Variants of a minibinder against Immunity protein 10

The target was Immunity protein 10, from Pseudomonadota: MSDITVKALYVSVVEDEGQLFIGFVEGEDEEEPYVMFRRDAFGGPVWFEVSDESLGAEEAVESVTRTERGLSILIDPAKASKFLMAREIVVKVTAATENGEEAIEALRDLMGERFRG

The starting design was a 94-residue minibinder: NRGTRRLGGGLMERTFRLRFRDRGRVVTVPFRTIVDESSDDDAADFRRLRRQFVLLLAQYPDVISPAGQDFLLIVVPYLIRRLLRERRERRRRQ

The site was a β-sheet with a hydrophobic patch, formed by target V14, F21, Y34 and M36, and an acidic rim that included target E15, D16, E28, D29, E30 and E53. The binder's second strand ran alongside the target strand carrying V14, while its second helix lay across the patch. All structures and binding outcomes described here came from computational prediction, and none was measured.

Each mutant was compared with the parent sequence, meaning the best design up to that point. Residues belong to the binder unless marked as the target's.

1. R17E reversed the charge of a second-strand residue whose backbone was hydrogen-bonded to target D16. The replacement was predicted to be tolerated, with no gain, and the parent sequence was kept. Glutamate made the same bond, which probably mattered more than charge here, since a backbone bond needs no particular side chain.

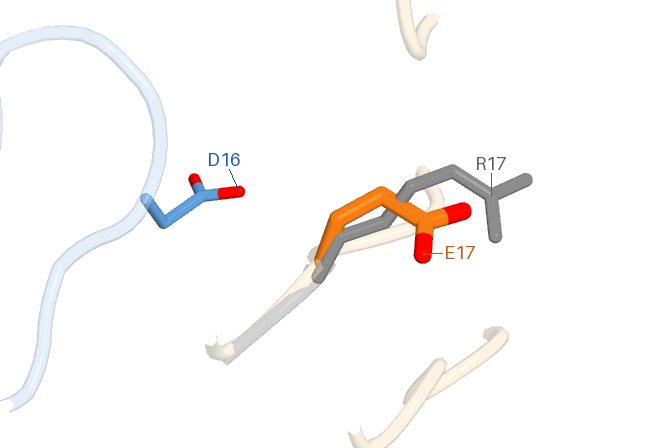
R17E beside target D16, with the old side chain in gray, the new one in orange and the target in blue. Only one of the repeated predictions is pictured each time, with dashes for its possible hydrogen bonds; the discussion ignores those that don't recur across predictions.

2. R19Y replaced a second-strand arginine that paired backbone to backbone with target E15, packed against it and formed a salt bridge with it. This was predicted to be severely damaging. The mutant could not be placed reliably on the target, so its contacts were unknown. A rigid, neutral ring may have suited this acidic edge less well than a flexible, positive chain.

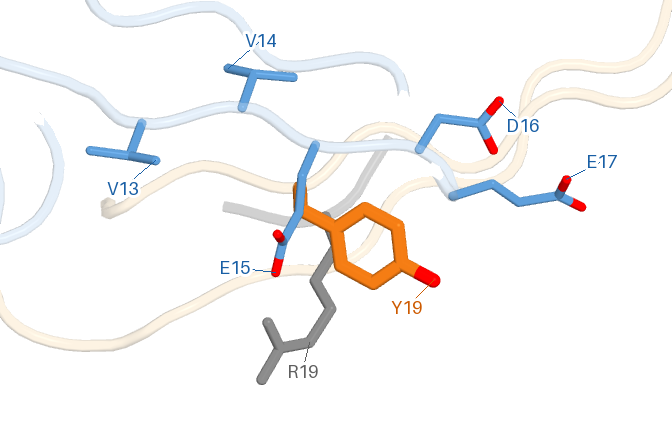
R19Y laid onto the parent's pose, with target residues V13 through E17.

3. F20I and D70A were made together. On the second strand, F20 had rested on target V14; on the second helix, D70 had lain against target E28 and D29 and hydrogen-bonded to the latter's backbone. The pair was predicted to be highly advantageous, and this mutant became the parent sequence. Both new residues kept the packing, although the bond at position 70 was lost. The R21 backbone gained hydrogen bonds to target Y10 and S12 and to the backbone of target V13. Isoleucine favors strands and may have improved the pairing, while alanine favors helices and removed a negative charge beside an acidic loop. Their contributions could not be separated.

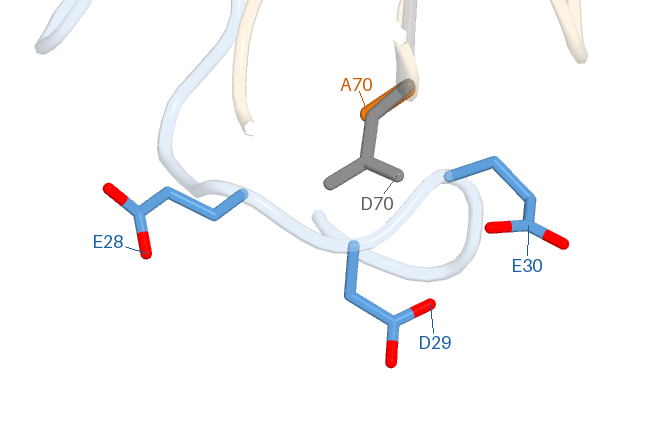
D70A with target E28, D29 and E30.

4. N1S was combined with R17E. The terminal N1 had made no lasting contact, and R17 had its backbone bond to target D16. The prediction was that both were tolerated without benefit, and neither was carried forward. Serine grazed target E17, and the bond at position 17 persisted. R21 switched its salt bridge from target E102 to target E15, perhaps an even trade.

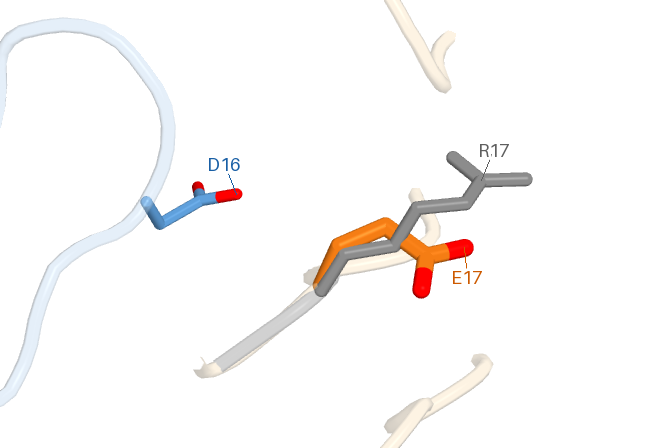
R17E next to target D16.

5. R50M and L73V altered two neighbors of target E30, which R50 brushed from the first helix and L73 pressed against from the second. Together they were predicted to be severely damaging, and no dependable arrangement of the complex emerged. Losing a positive charge near the acidic loop could have been responsible, as could placing a shorter, β-branched residue in a helix. Neither replacement was tested alone.

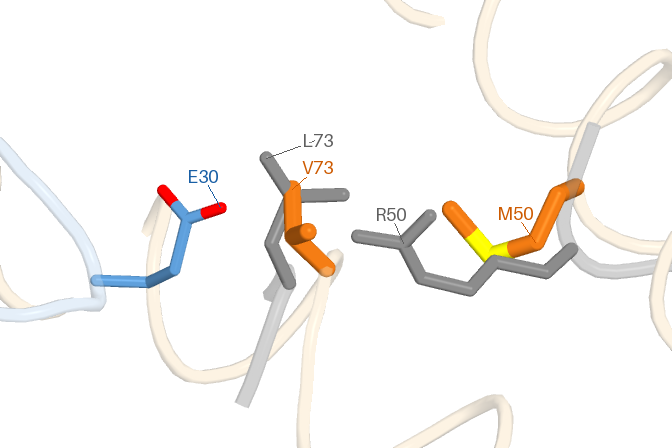
L73V and R50M laid onto the parent's pose, with target E30.

6. A70V enlarged the alanine that sat against target E28 and D29. Valine was predicted to be tolerated but no better, so alanine stayed. The larger side chain also reached target E30, and F71 picked up target I22, but I74 lost contact with target E30 and R82 with target D40. These gains and losses may have canceled.

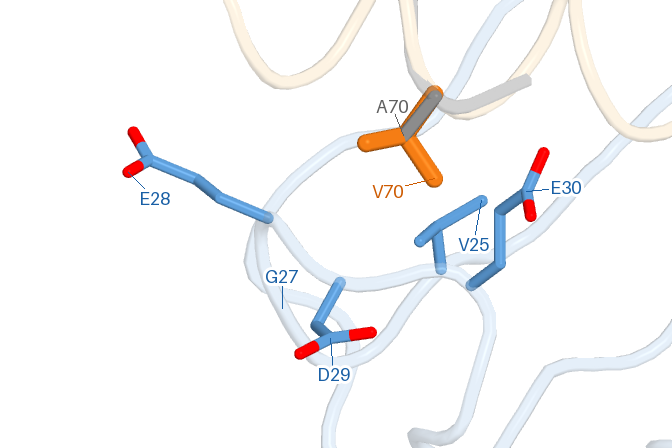
A70V with target V25 and the loop from G27 to E30.

7. P77N replaced a proline in the second helix that had no stable contact with the target. The change was predicted to be advantageous and joined F20I and D70A in the parent sequence. Asparagine hydrogen-bonded to target E30. Along the helix, F71, I74 and V75 gained packing against target I22, M36 and V14, respectively, while R82 no longer packed against target D40. Proline interrupts helical hydrogen bonding, so its removal may have helped the helix settle onto the sheet.

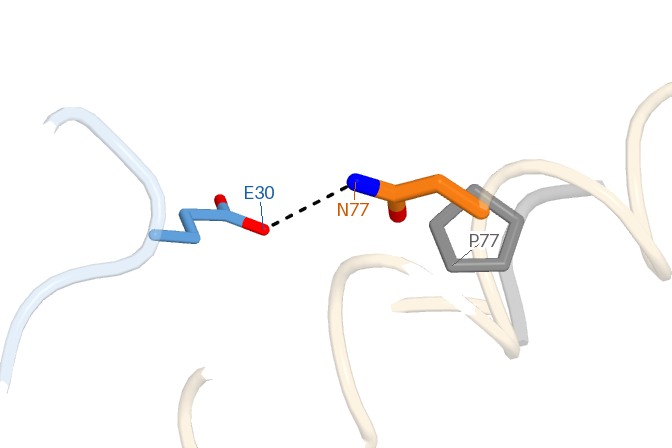
P77N beside target E30.

8. R19K and R21A changed two arginines of the second strand. Besides their backbone bonds, R19 had formed a salt bridge with target E15 and R21 one with target E102. The combination was predicted to be tolerated, leaving the parent sequence unchanged. Both bridges disappeared, but lysine lay against target E15, the backbone bonds survived, and A21 added one to target N99. This suggested that strand pairing mattered more than either bridge.

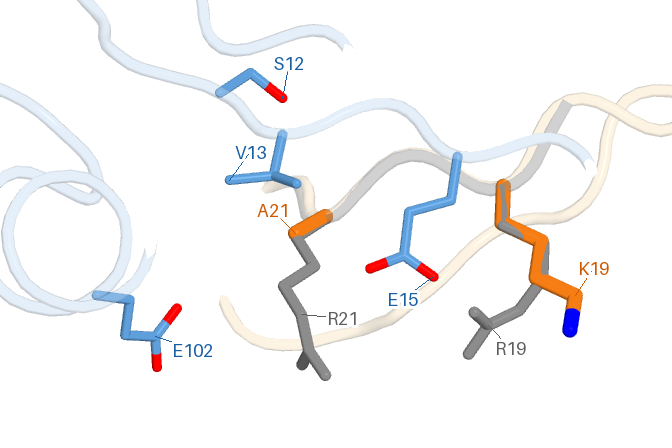
R21A and R19K with target S12, V13, E15 and E102.

9. N77S shortened the residue that hydrogen-bonded to target E30. Its predicted effect was neutral, and asparagine was retained. Serine made no persistent target contact, while R21 gained packing against target V13. Because the bond to target E30 appeared dispensable, the benefit of P77N probably came mainly from removing proline.

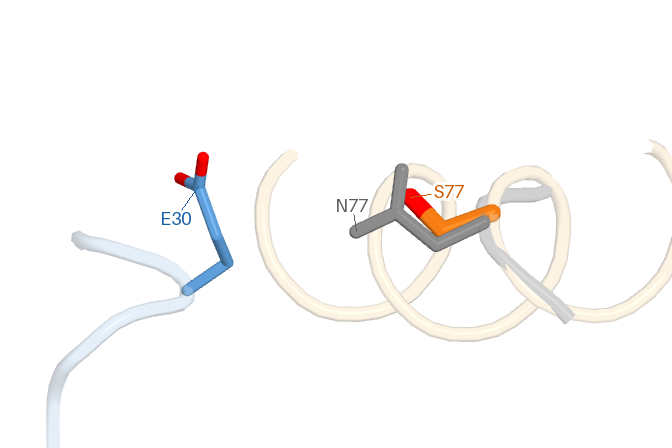
N77S beside target E30.

10. A67E put an acid on the second helix where alanine had touched target Y10. It was predicted to be tolerated, though it offered no advantage and was not kept. Glutamate preserved that contact and also lay against target E28, bringing like charges close. The added packing may have offset the repulsion.

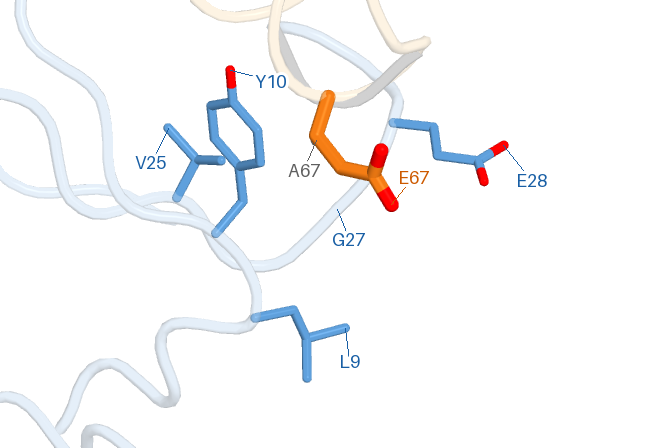
A67E with target Y10, V25, G27 and E28.

11. R2P and R82K lay far apart in the chain. R2, in the opening loop, had leaned on target E17, while R82, on the second helix, had made a hydrogen bond to target Q19 and a salt bridge with target D40. Predicted binding was essentially unchanged, and the parent sequence stood. Proline still met target E17, whereas lysine only skimmed the arginine's two partners. Those peripheral polar contacts seemed to contribute little.

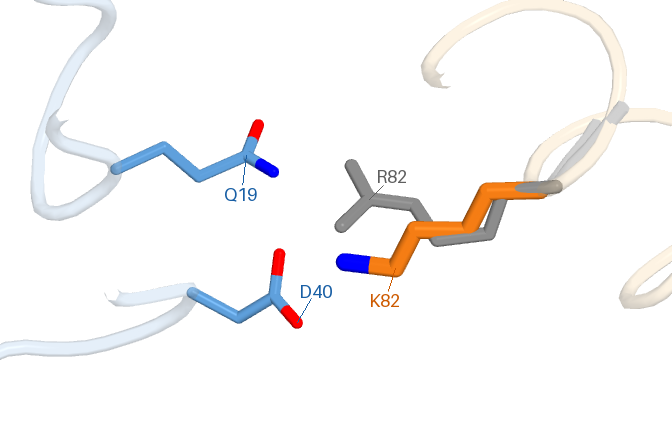
R82K with target Q19 and D40.

12. A70V was made again, now with N77 present and alanine still against target E28 and D29. Once more it was predicted to be tolerated and was not adopted. Valine extended to target E30 as I74 lost contact with that residue, so the extra bulk apparently just redistributed the packing.

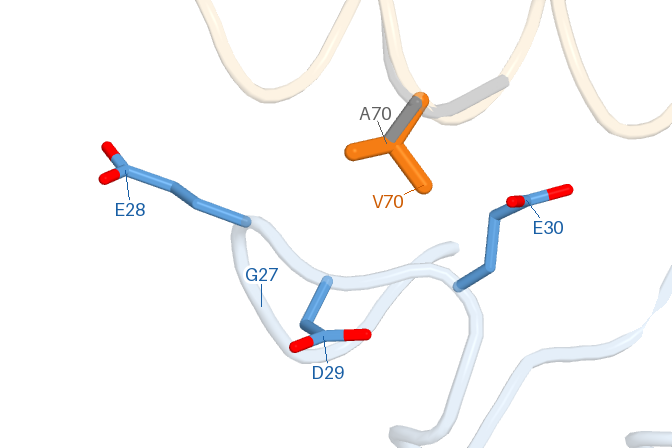
A70V with target G27, E28, D29 and E30.

13. I20W enlarged a strand residue that rested on target S12 and V14, and R81N replaced a helix residue that packed and formed a salt bridge with target E53. The two together were predicted to be damaging. Tryptophan touched only target V14, and asparagine had no regular partner. R21 and D22 lost hydrogen bonds to target S12 and Y10, respectively, and F71 parted from target I22. The large ring may have disturbed the strand pairing, but the missing salt bridge could also have contributed.

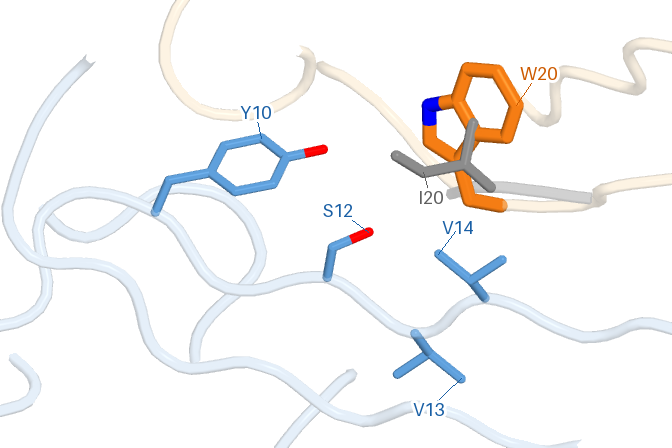
I20W with target Y10, S12, V13 and V14.

14. G24Q added a side chain to a loop glycine that made only glancing contact with target N99. Glutamine was predicted to be tolerated, with nothing gained, and glycine remained. The contact stayed just as faint, consistent with a position at the margin of the interface.

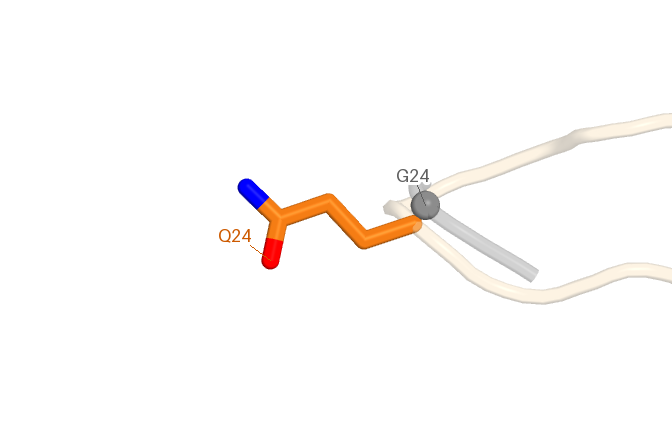
G24Q, with no target residue near enough to be drawn.

15. R19W replaced the arginine that held target E15 through both backbone pairing and a salt bridge. Tryptophan was predicted to be damaging. It kept the backbone bond and lay against target E15 without a bridge, while R23 gained contact with target E98. Lysine had also lacked the bridge, so the likelier requirement was a flexible or positive side chain. The contacts did not explain why tyrosine, in an earlier parent, had cost more.

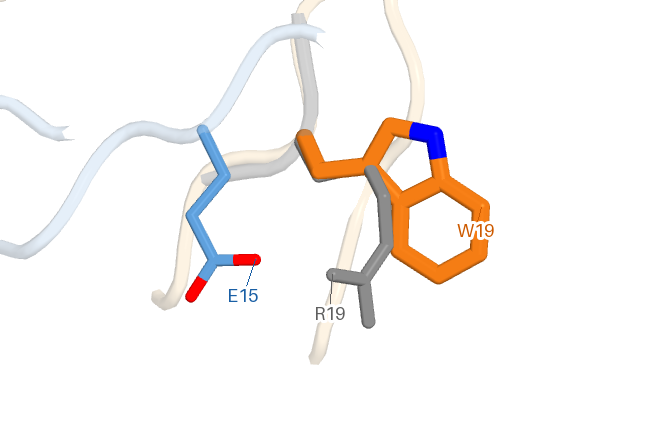
R19W beside target E15.

16. F71A removed a ring on the second helix that spanned target S12, V14, F21, I22, G23, V25 and M36. The replacement was predicted to be tolerated, although phenylalanine stayed in the parent sequence. Alanine reached only target Y10 and V25; I20 lost its packing, and R21 its bond to target S12. New salt bridges, from R21 to target E15 and from R23 to target E98, may have compensated, but the contacts did not fully account for so mild a result.

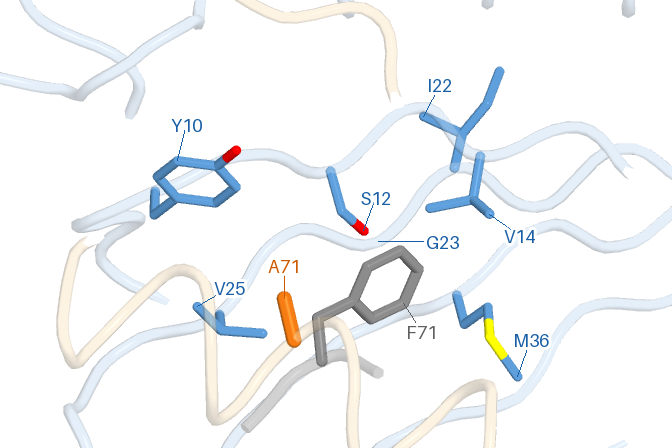
F71A with target Y10, S12, V14, I22, G23, V25 and M36.

17. F71R and L79F changed that same broadly packed ring and a leucine farther along the helix that touched target F21. This pair was predicted to be severely damaging. The binder shifted, with arginine contacting target V11 and S12 and the new phenylalanine meeting target D16 and F21. Y78 gained a hydrogen bond to target Q19, but R14 lost its salt bridge with target D16, and I20 and R21 lost contacts with target S12. Since alanine had been tolerated at position 71, loss of the ring alone was an unlikely cause. A charge over the hydrophobic patch, extra bulk at position 79, or both may have displaced the binder.

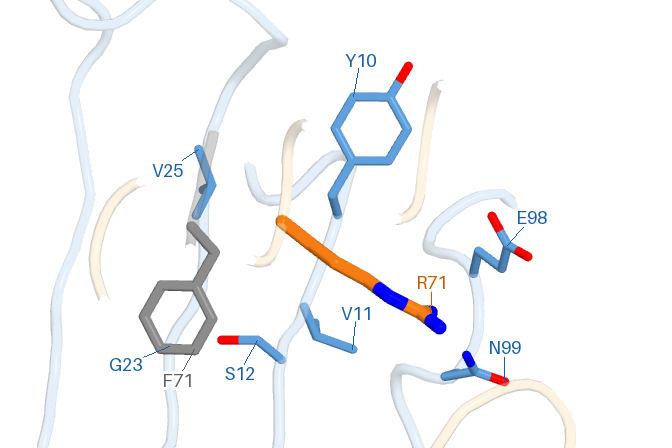
F71R with target Y10, V11, S12, G23, V25, E98 and N99.

The best design overall was mutant 7, carrying F20I, D70A and P77N. It was predicted to be far better than the starting design, with a confidently modelled interface.

Its sequence was: NRGTRRLGGGLMERTFRLRIRDRGRVVTVPFRTIVDESSDDDAADFRRLRRQFVLLLAQYPDVISPAGQAFLLIVVNYLIRRLLRERRERRRRQ

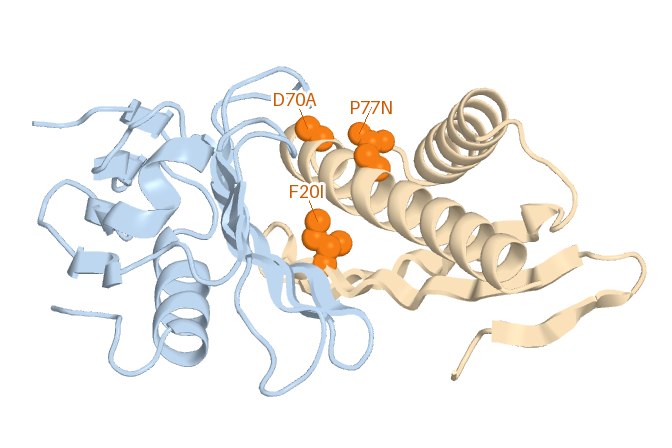
The final complex, with the target in pale blue, the binder in pale orange and the side chains that differ from the start as orange spheres.

Overall, the predictions favored a binder that paired a strand with target V13 to E15 and laid a helix across the neighboring hydrophobic patch. Positions 19 and 21 supplied the backbone bonds. Position 19 suited a flexible, basic side chain, and the best design had a compact, β-branched hydrophobic residue at position 20. On the helix, F71, L72, I74, V75, Y78 and L79 covered the sheet, although position 71 also accepted alanine and most of the others were never varied. Near the target's acidic loop, the favored designs had a small, uncharged residue at position 70 and asparagine or serine at position 77. Positions 1, 2, 17, 24, 67 and 82, and the side chain at 21, accepted the replacements tried.

The predictions argued against aromatic residues at position 19, proline at 77 and possibly an acid at 70. They also disfavored R50M with L73V, I20W with R81N, and F71R with L79F, although each of these warnings applied to the pair and could not be assigned to one replacement.